The target is a DUF86 domain-containing protein from Promicromonosporaceae. Its binding site is a mostly helical surface, with a few loop residues, that mixes nonpolar, polar and charged side chains.

Target sequence: MTPRTGRLLRDLVDHADAASRLVSRGRTAYDADEMLRYAGEDLLIRLGEAVARIDRDDSSFVDQHPDLGLRRLKDARNLVAHGYDVVDPAIVWTILERHLPMVADRVRRLLDGPARPGGA

The binder is a nanobody (VHH), which starts as: EVQLVESGGGLVQAGGSLRLSCAASGFTDEDYQMGWYRQAPGKQRVVVASIIVFDITKYANSVKGRFTISRDNAKNTVYLQMNSLKPEDTAVYYCARRSFYRDRIYRSWGQGTQVTVSS

In silico complex, binder last:
Amino acid sequence: MTPRTGRLLRDLVDHADAASRLVSRGRTAYDADEMLRYAGEDLLIRLGEAVARIDRDDSSFVDQHPDLGLRRLKDARNLVAHGYDVVDPAIVWTILERHLPMVADRVRRLLDGPARPGGA
Amino acid sequence: EVQLVESGGGLVQAGGSLRLSCAASGFTDEDYQMGWYRQAPGKQRVVVASIIVFDITKYANSVKGRFTISRDNAKNTVYLQMNSLKPEDTAVYYCARRSFYRDRIYRSWGQGTQVTVSS
Repeated sequence: MTPRTGRLLRDLVDHADAASRLVSRGRTAYDADEMLRYAGEDLLIRLGEAVARIDRDDSSFVDQHPDLGLRRLKDARNLVAHGYDVVDPAIVWTILERHLPMVADRVRRLLDGPARPGGA
Repeated sequence: EVQLVESGGGLVQAGGSLRLSCAASGFTDEDYQMGWYRQAPGKQRVVVASIIVFDITKYANSVKGRFTISRDNAKNTVYLQMNSLKPEDTAVYYCARRSFYRDRIYRSWGQGTQVTVSS
């Protein structure tokens, strides 16, 4: 893994942390406030752009780590970026609330290294 | 353009199972959404099942628990496993695919496959 790939993965984790704060506002607040829905969409775009940059700079990395779920984030960005068809806010919420934390956790474990898990 | 080829339809007894397949060809190096739709005689075509990003799935209430949508990205193929079939499931089943390629949306429909469930 290159230093640039590592930096881009840390940016991804930072965006996932922001998404966690958004999700913590609750589904009711999210449904009631279009600015929160825009923020959720922007976070997906930022997450997918980080993956796209990794794919360009380190072209085999994403395919060599399919268990991380990085390609799925690139796919989610494309869904939002082409949103002339209705982007379903419930799908955005499901990605941010259920799926993104699992991707972020796997990325954090990779960044911490295989020989030295956290907490010891 | 993406071309879709459906297969797996046929005649089956009530309570039986069928597996529909929808194979895609053409440019498929972007992500895609897939839906299975059905149309009974004299009725509108309606969505039965959808699979989108992160393999998030949606089902019509009438098929929940009986139908399962899945995909095999290596084969560019989407499946509809139909269990506990009822006469009410009799229809022509269509697959539809929407994909994103270089900031463009591409939409394709299959020609349909007949499913007939006898009582």

Nothing here has been measured: the structures and all effects on binding are a model's predictions. Residues are numbered sequentially along each chain, not by an antibody scheme. Every mutation is in the binder, and each mutant is made from and compared with the incumbent, the best design so far.

## F100→Q

F100, in the binder's CDR3 loop, rests against target N78 and H82. What happens when it becomes glutamine?

Predicted binding is about the same, and the starting design stays. Q100 keeps the contact with H82 but not with N78, and binder V53 loses touch with target I95. The aromatic ring appears dispensable here.

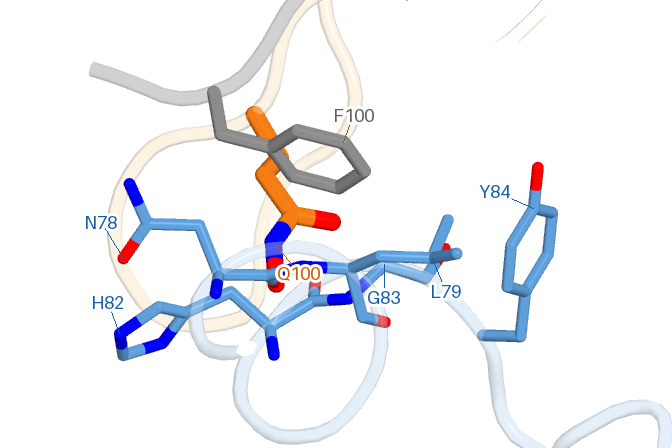
F100→Q, with the old side chain in gray, the new one in orange and target residues, including N78 and H82, in blue. These views use one predicted model apiece and draw its polar contacts as dashes; some don't hold up in repeat predictions, and the text doesn't count them.

## F54→R

Binder F54, in CDR2, sits among target R72, L73, I95, H99 and V103. How does arginine fare in its place?

The mutant ranks far worse and is dropped. The model cannot place it reliably, so its contacts are unknown. A positive charge is probably unwelcome among nonpolar side chains and beside the target's own R72.

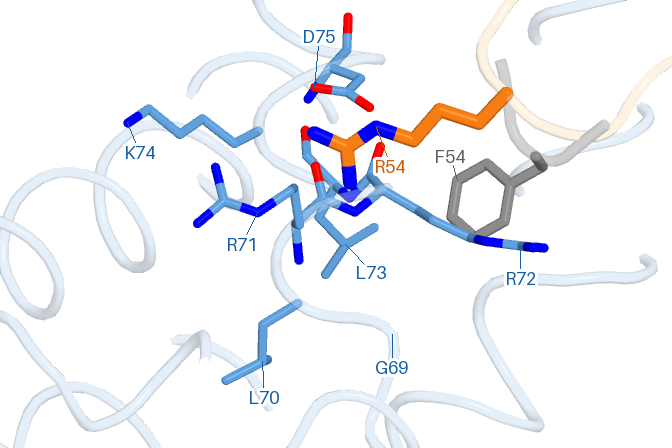
F54→R, laid onto the incumbent's pose, near target R71, R72 and L73.

## F54→M

What if F54 gives way to methionine, a flexible nonpolar residue, against target L73, I95 and V103?

Predicted binding is much weaker, so phenylalanine stays. No dependable pose emerges, but the result suggests that nonpolar character is not enough and that the pocket favors a broad, rigid ring.

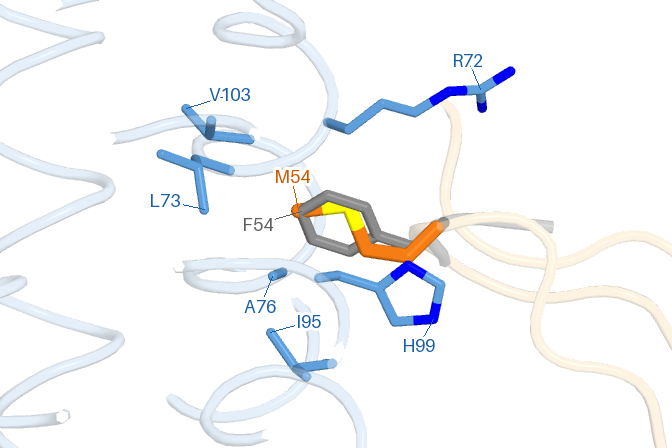
F54→M among target R72, L73, I95, H99 and V103.

## F54→Q

The ring of F54 also touches the polar target residues R72 and H99. What does a neutral, polar glutamine do there?

The predicted effect is strongly negative, and the mutation is set aside. The bound arrangement is uncertain. Glutamine plausibly fills less of the pocket while burying an amide that lacks good hydrogen-bond partners.

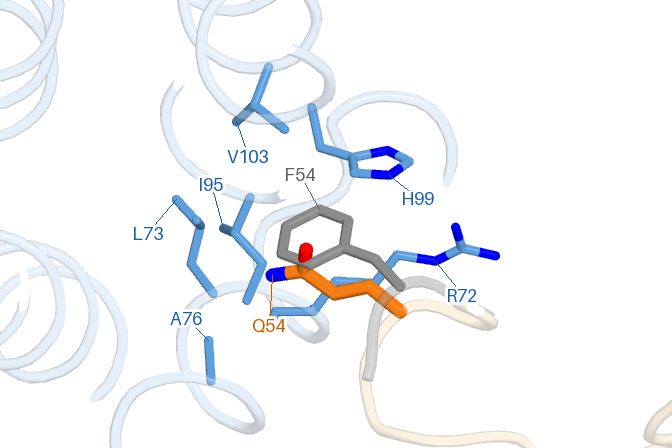
F54→Q, overlaid on the incumbent's pose, with target R72, L73, I95 and H99.

## I56→F

Binder I56, also in CDR2, lies against target T94, I95 and H99. How does phenylalanine compare?

It is expected to hurt, and isoleucine is retained. There is no trustworthy pose to inspect, though a rigid ring may be too bulky for the space that isoleucine occupies.

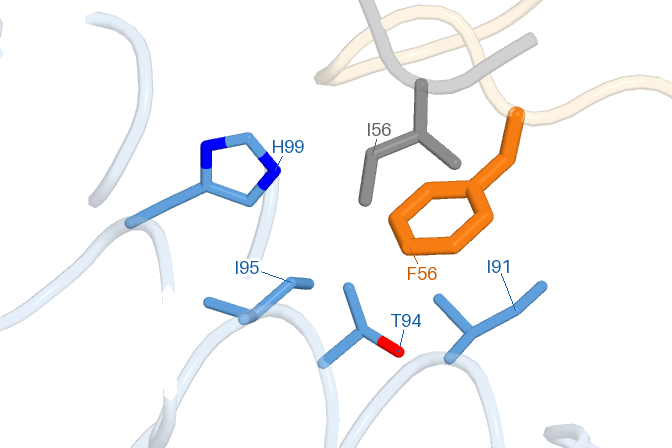
I56→F beside target I91, T94, I95 and H99.

## I56→N

And if I56 becomes asparagine, presenting an amide to the same target residues, T94, I95 and H99?

This mutant ranks worse and is not kept. Its placement is again unresolved. Asparagine is close to isoleucine in size, so lost nonpolar contact is a likelier cause than crowding.

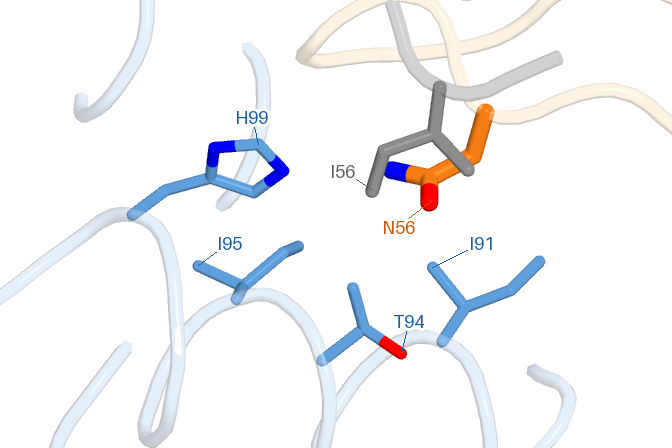
I56→N with target I91, T94, I95 and H99.

## V53→K

Binder V53, in CDR2, touches target D75, A76 and I95. What comes of putting lysine there?

The mutation is predicted to diminish binding sharply, and valine stays. Lysine could in principle pair with D75, but the model settles on no reliable pose. A long, charged side chain probably fits poorly so close to the target helix.

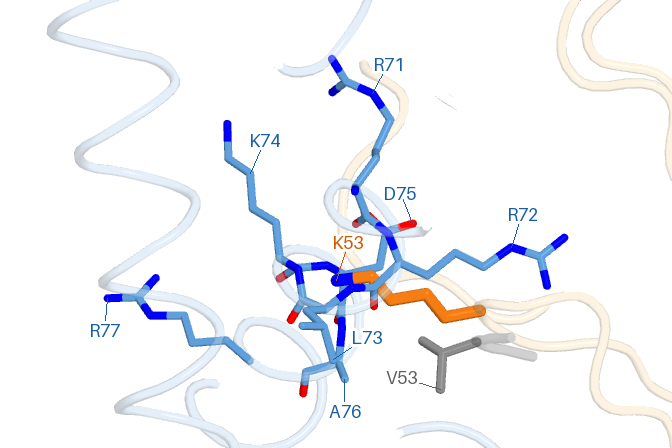
V53→K, laid onto the incumbent's pose, near target R72, D75 and A76.

## V53→I

Isoleucine is just one carbon larger than valine. How does it do where V53 meets target D75, A76 and I95?

Predicted binding is weaker, and the incumbent stands. The new contacts cannot be read with confidence. Since the chemistry hardly changes, the loss hints that there is little spare room.

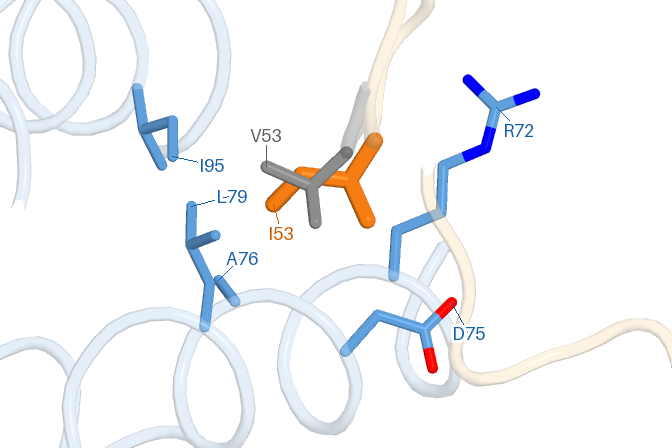
V53→I among target R72, D75, A76, L79 and I95.

## F54→W

What does tryptophan do in place of F54, in the pocket formed by target R72, L73, I95, H99 and V103?

It is predicted to boost binding, and this mutant becomes the incumbent. W54 lies against R72, L73, I95 and H99. Nearby, binder V53 trades its contact with target I95 for one with R72, and binder D55 loses its salt bridge to R72.

These contacts alone do not explain the gain. A reasonable inference is that a larger flat ring fills the pocket more fully, which also fits the poor showing of arginine, methionine and glutamine, none of them aromatic.

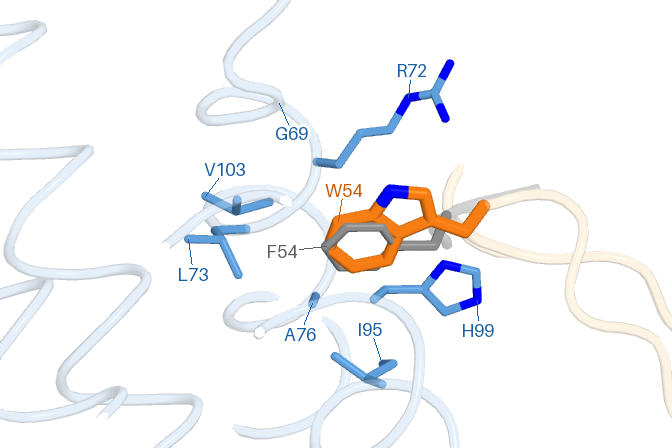
F54→W among target R72, L73, I95, H99 and V103.

## I52→Y

With W54 in place, binder I52 in CDR2 touches target L79 and I91. What is the effect of tyrosine here?

The predicted effect is positive, and Y52 is carried forward with W54. Tyrosine meets the same L79 and I91, while binder V53 gives up its contact with target R72. With the partners unchanged, the benefit may come from the ring covering this nonpolar patch more completely.

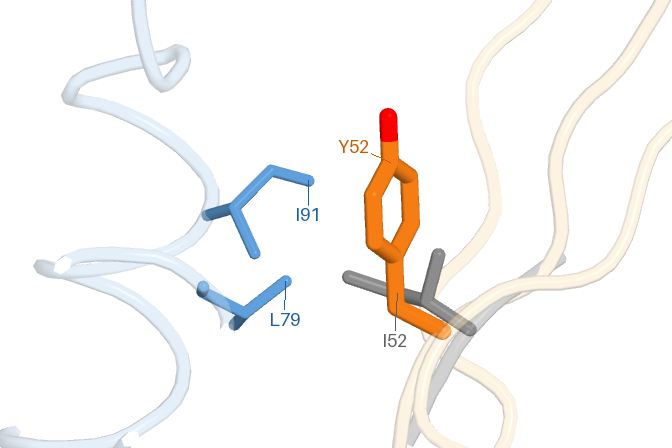
I52→Y beside target L79 and I91.

## I56→Y

In the new incumbent, binder I56 contacts target I91, T94, I95 and H99. How does tyrosine fare at this position?

The mutant ranks far worse and is discarded. Y56 touches target A90, I91 and T94 but no longer reaches I95 or H99. The ring seems unable to settle where isoleucine does, in line with the phenylalanine result.

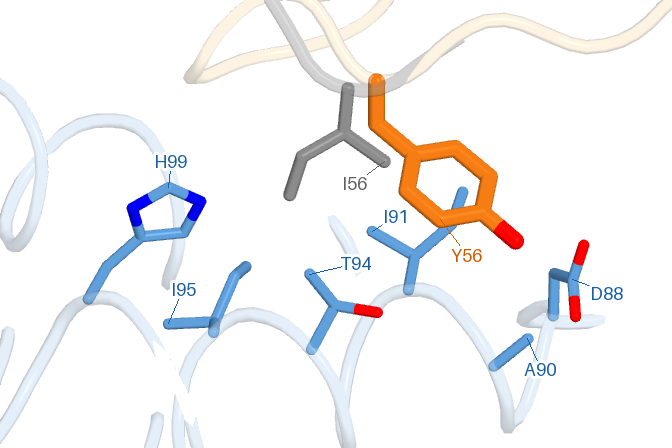
I56→Y with target A90, I91, T94, I95 and H99.

## E30→Y

Binder E30, in CDR1, now forms a salt bridge with target K74 but also lies near the like-charged target D75. What happens when tyrosine removes its charge?

Predicted binding is essentially unchanged, so E30 stays. Y30 leans on target N78, and binder V53 regains contact with target I95. Losing both an attraction and a repulsion may leave the balance about even.

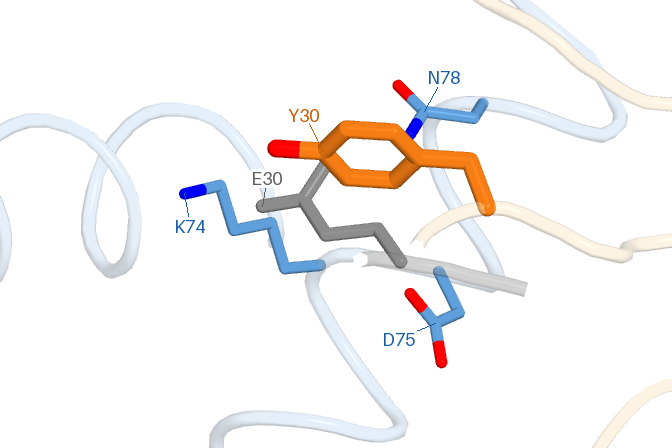
E30→Y near target K74, D75 and N78.

## F100→Q with Y52 and W54

Binder F100 still rests on target N78 and H82. What does glutamine do now that the incumbent carries I52→Y/F54→W?

Here it is expected to help, and the mutant takes over as incumbent. Q100 forms a hydrogen bond with N78, and binder V53 again touches target I95.

The same mutation is neutral in the starting design, where that hydrogen bond is absent. The CDR2 changes may seat the binder so that the two amides can pair, although no mutant shows which change matters for this.

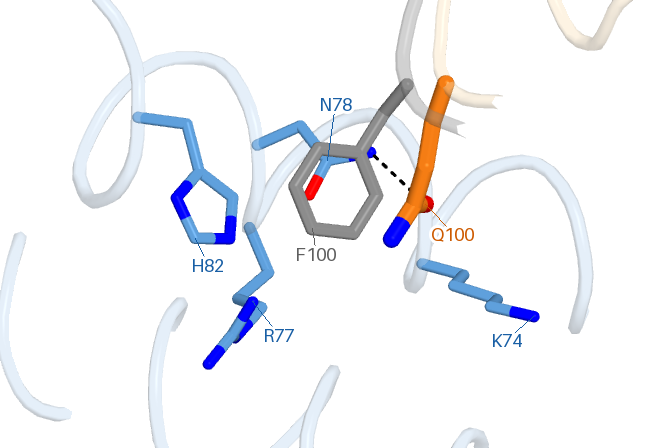
F100→Q with target K74, R77, N78 and H82.

## I105→T

Binder I105, in CDR3, only grazes target N78 and H82. How does the smaller, more polar threonine compare?

The two rank about level, and isoleucine is kept. T105 makes contact with H82, but the position seems too peripheral for this swap to matter.

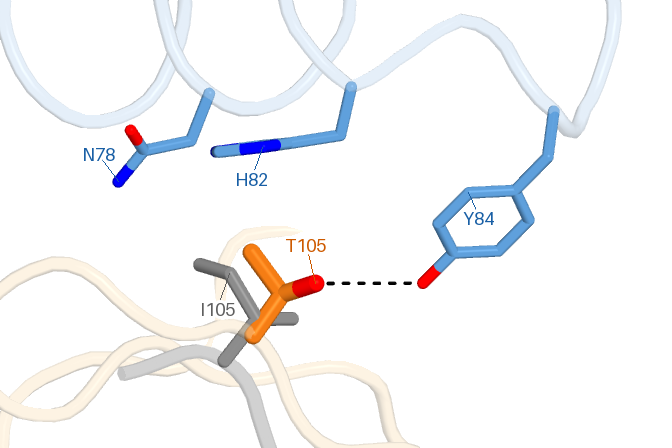
I105→T near target N78, H82 and Y84.

## V53→L

Binder V53 sits against target D75, A76 and I95 in the incumbent. What follows when it becomes leucine?

The predicted effect is negative, and valine remains. L53 touches target R72, D75 and A76 but loses I95, and the binder's R71 comes close to the like-charged R72 of the target. The longer side chain may nudge the binder out of position, consistent with the losses for isoleucine and lysine, both also larger than valine.

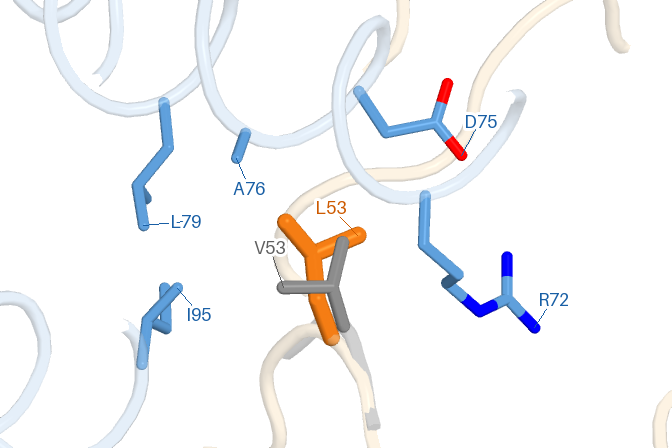
V53→L among target R72, D75, A76, L79 and I95.

## E30→D

In the present incumbent, binder E30 lies near target D75 and has no salt bridge. What does shortening it to aspartate do?

The predicted effect is neutral, and the mutation is not adopted. D30 forms salt bridges with target R71 and K74 while remaining close to D75. Exposed salt bridges often yield little because water already solvates the charges well, which may be the case here.

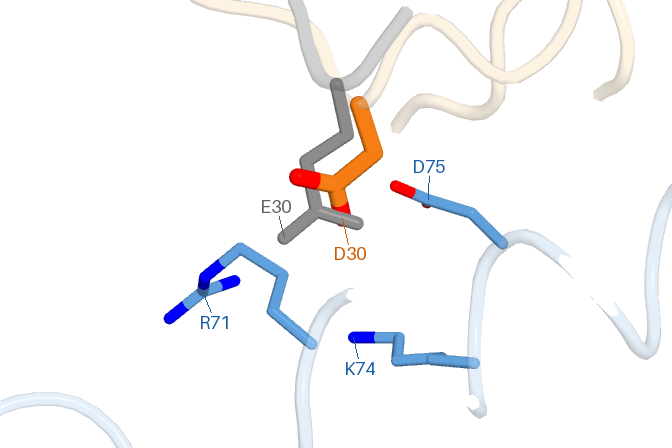
E30→D beside target R71, K74 and D75.

## The best design

The best design overall carries I52→Y/F54→W/F100→Q and ranks far better than the start. Its interface is predicted with moderate confidence.

Final sequence: EVQLVESGGGLVQAGGSLRLSCAASGFTDEDYQMGWYRQAPGKQRVVVASIYVWDITKYANSVKGRFTISRDNAKNTVYLQMNSLKPEDTAVYYCARRSQYRDRIYRSWGQGTQVTVSS

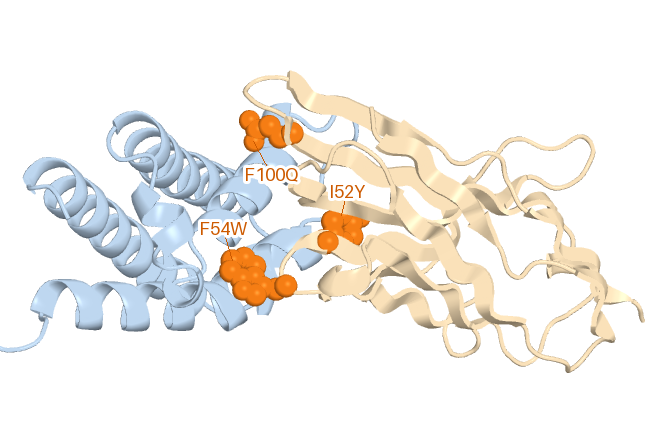
The whole final complex, with the target in pale blue, the binder in pale orange and the side chains changed by I52→Y/F54→W/F100→Q as orange spheres.

## What does this target want from a binder?

The predictions favor an interface centered on nonpolar side chains in CDR2. Binder position 54 calls for an aromatic ring, with tryptophan ahead of phenylalanine, in the pocket of target R72, L73, I95, H99 and V103. Position 52 does better with tyrosine than isoleucine against target L79 and I91. Their neighbors do best when compact and branched: valine at 53 against target D75, A76 and I95, and isoleucine at 56 against target I91, T94 and H99.

Around this core, the predictions favor glutamine at binder position 100 when it can hydrogen-bond to target N78. The final model also pairs binder K58 with target D88 and binder R98 with target D85, and lays binder Y32 against target D75, N78 and L79, though no mutant tests these positions. The substitutions tried at binder positions 30 and 105 make little difference.

The changes to avoid, by these predictions, are flexible nonaromatic residues at 54, side chains larger than valine at 53, and aromatic rings or a small polar residue at 56.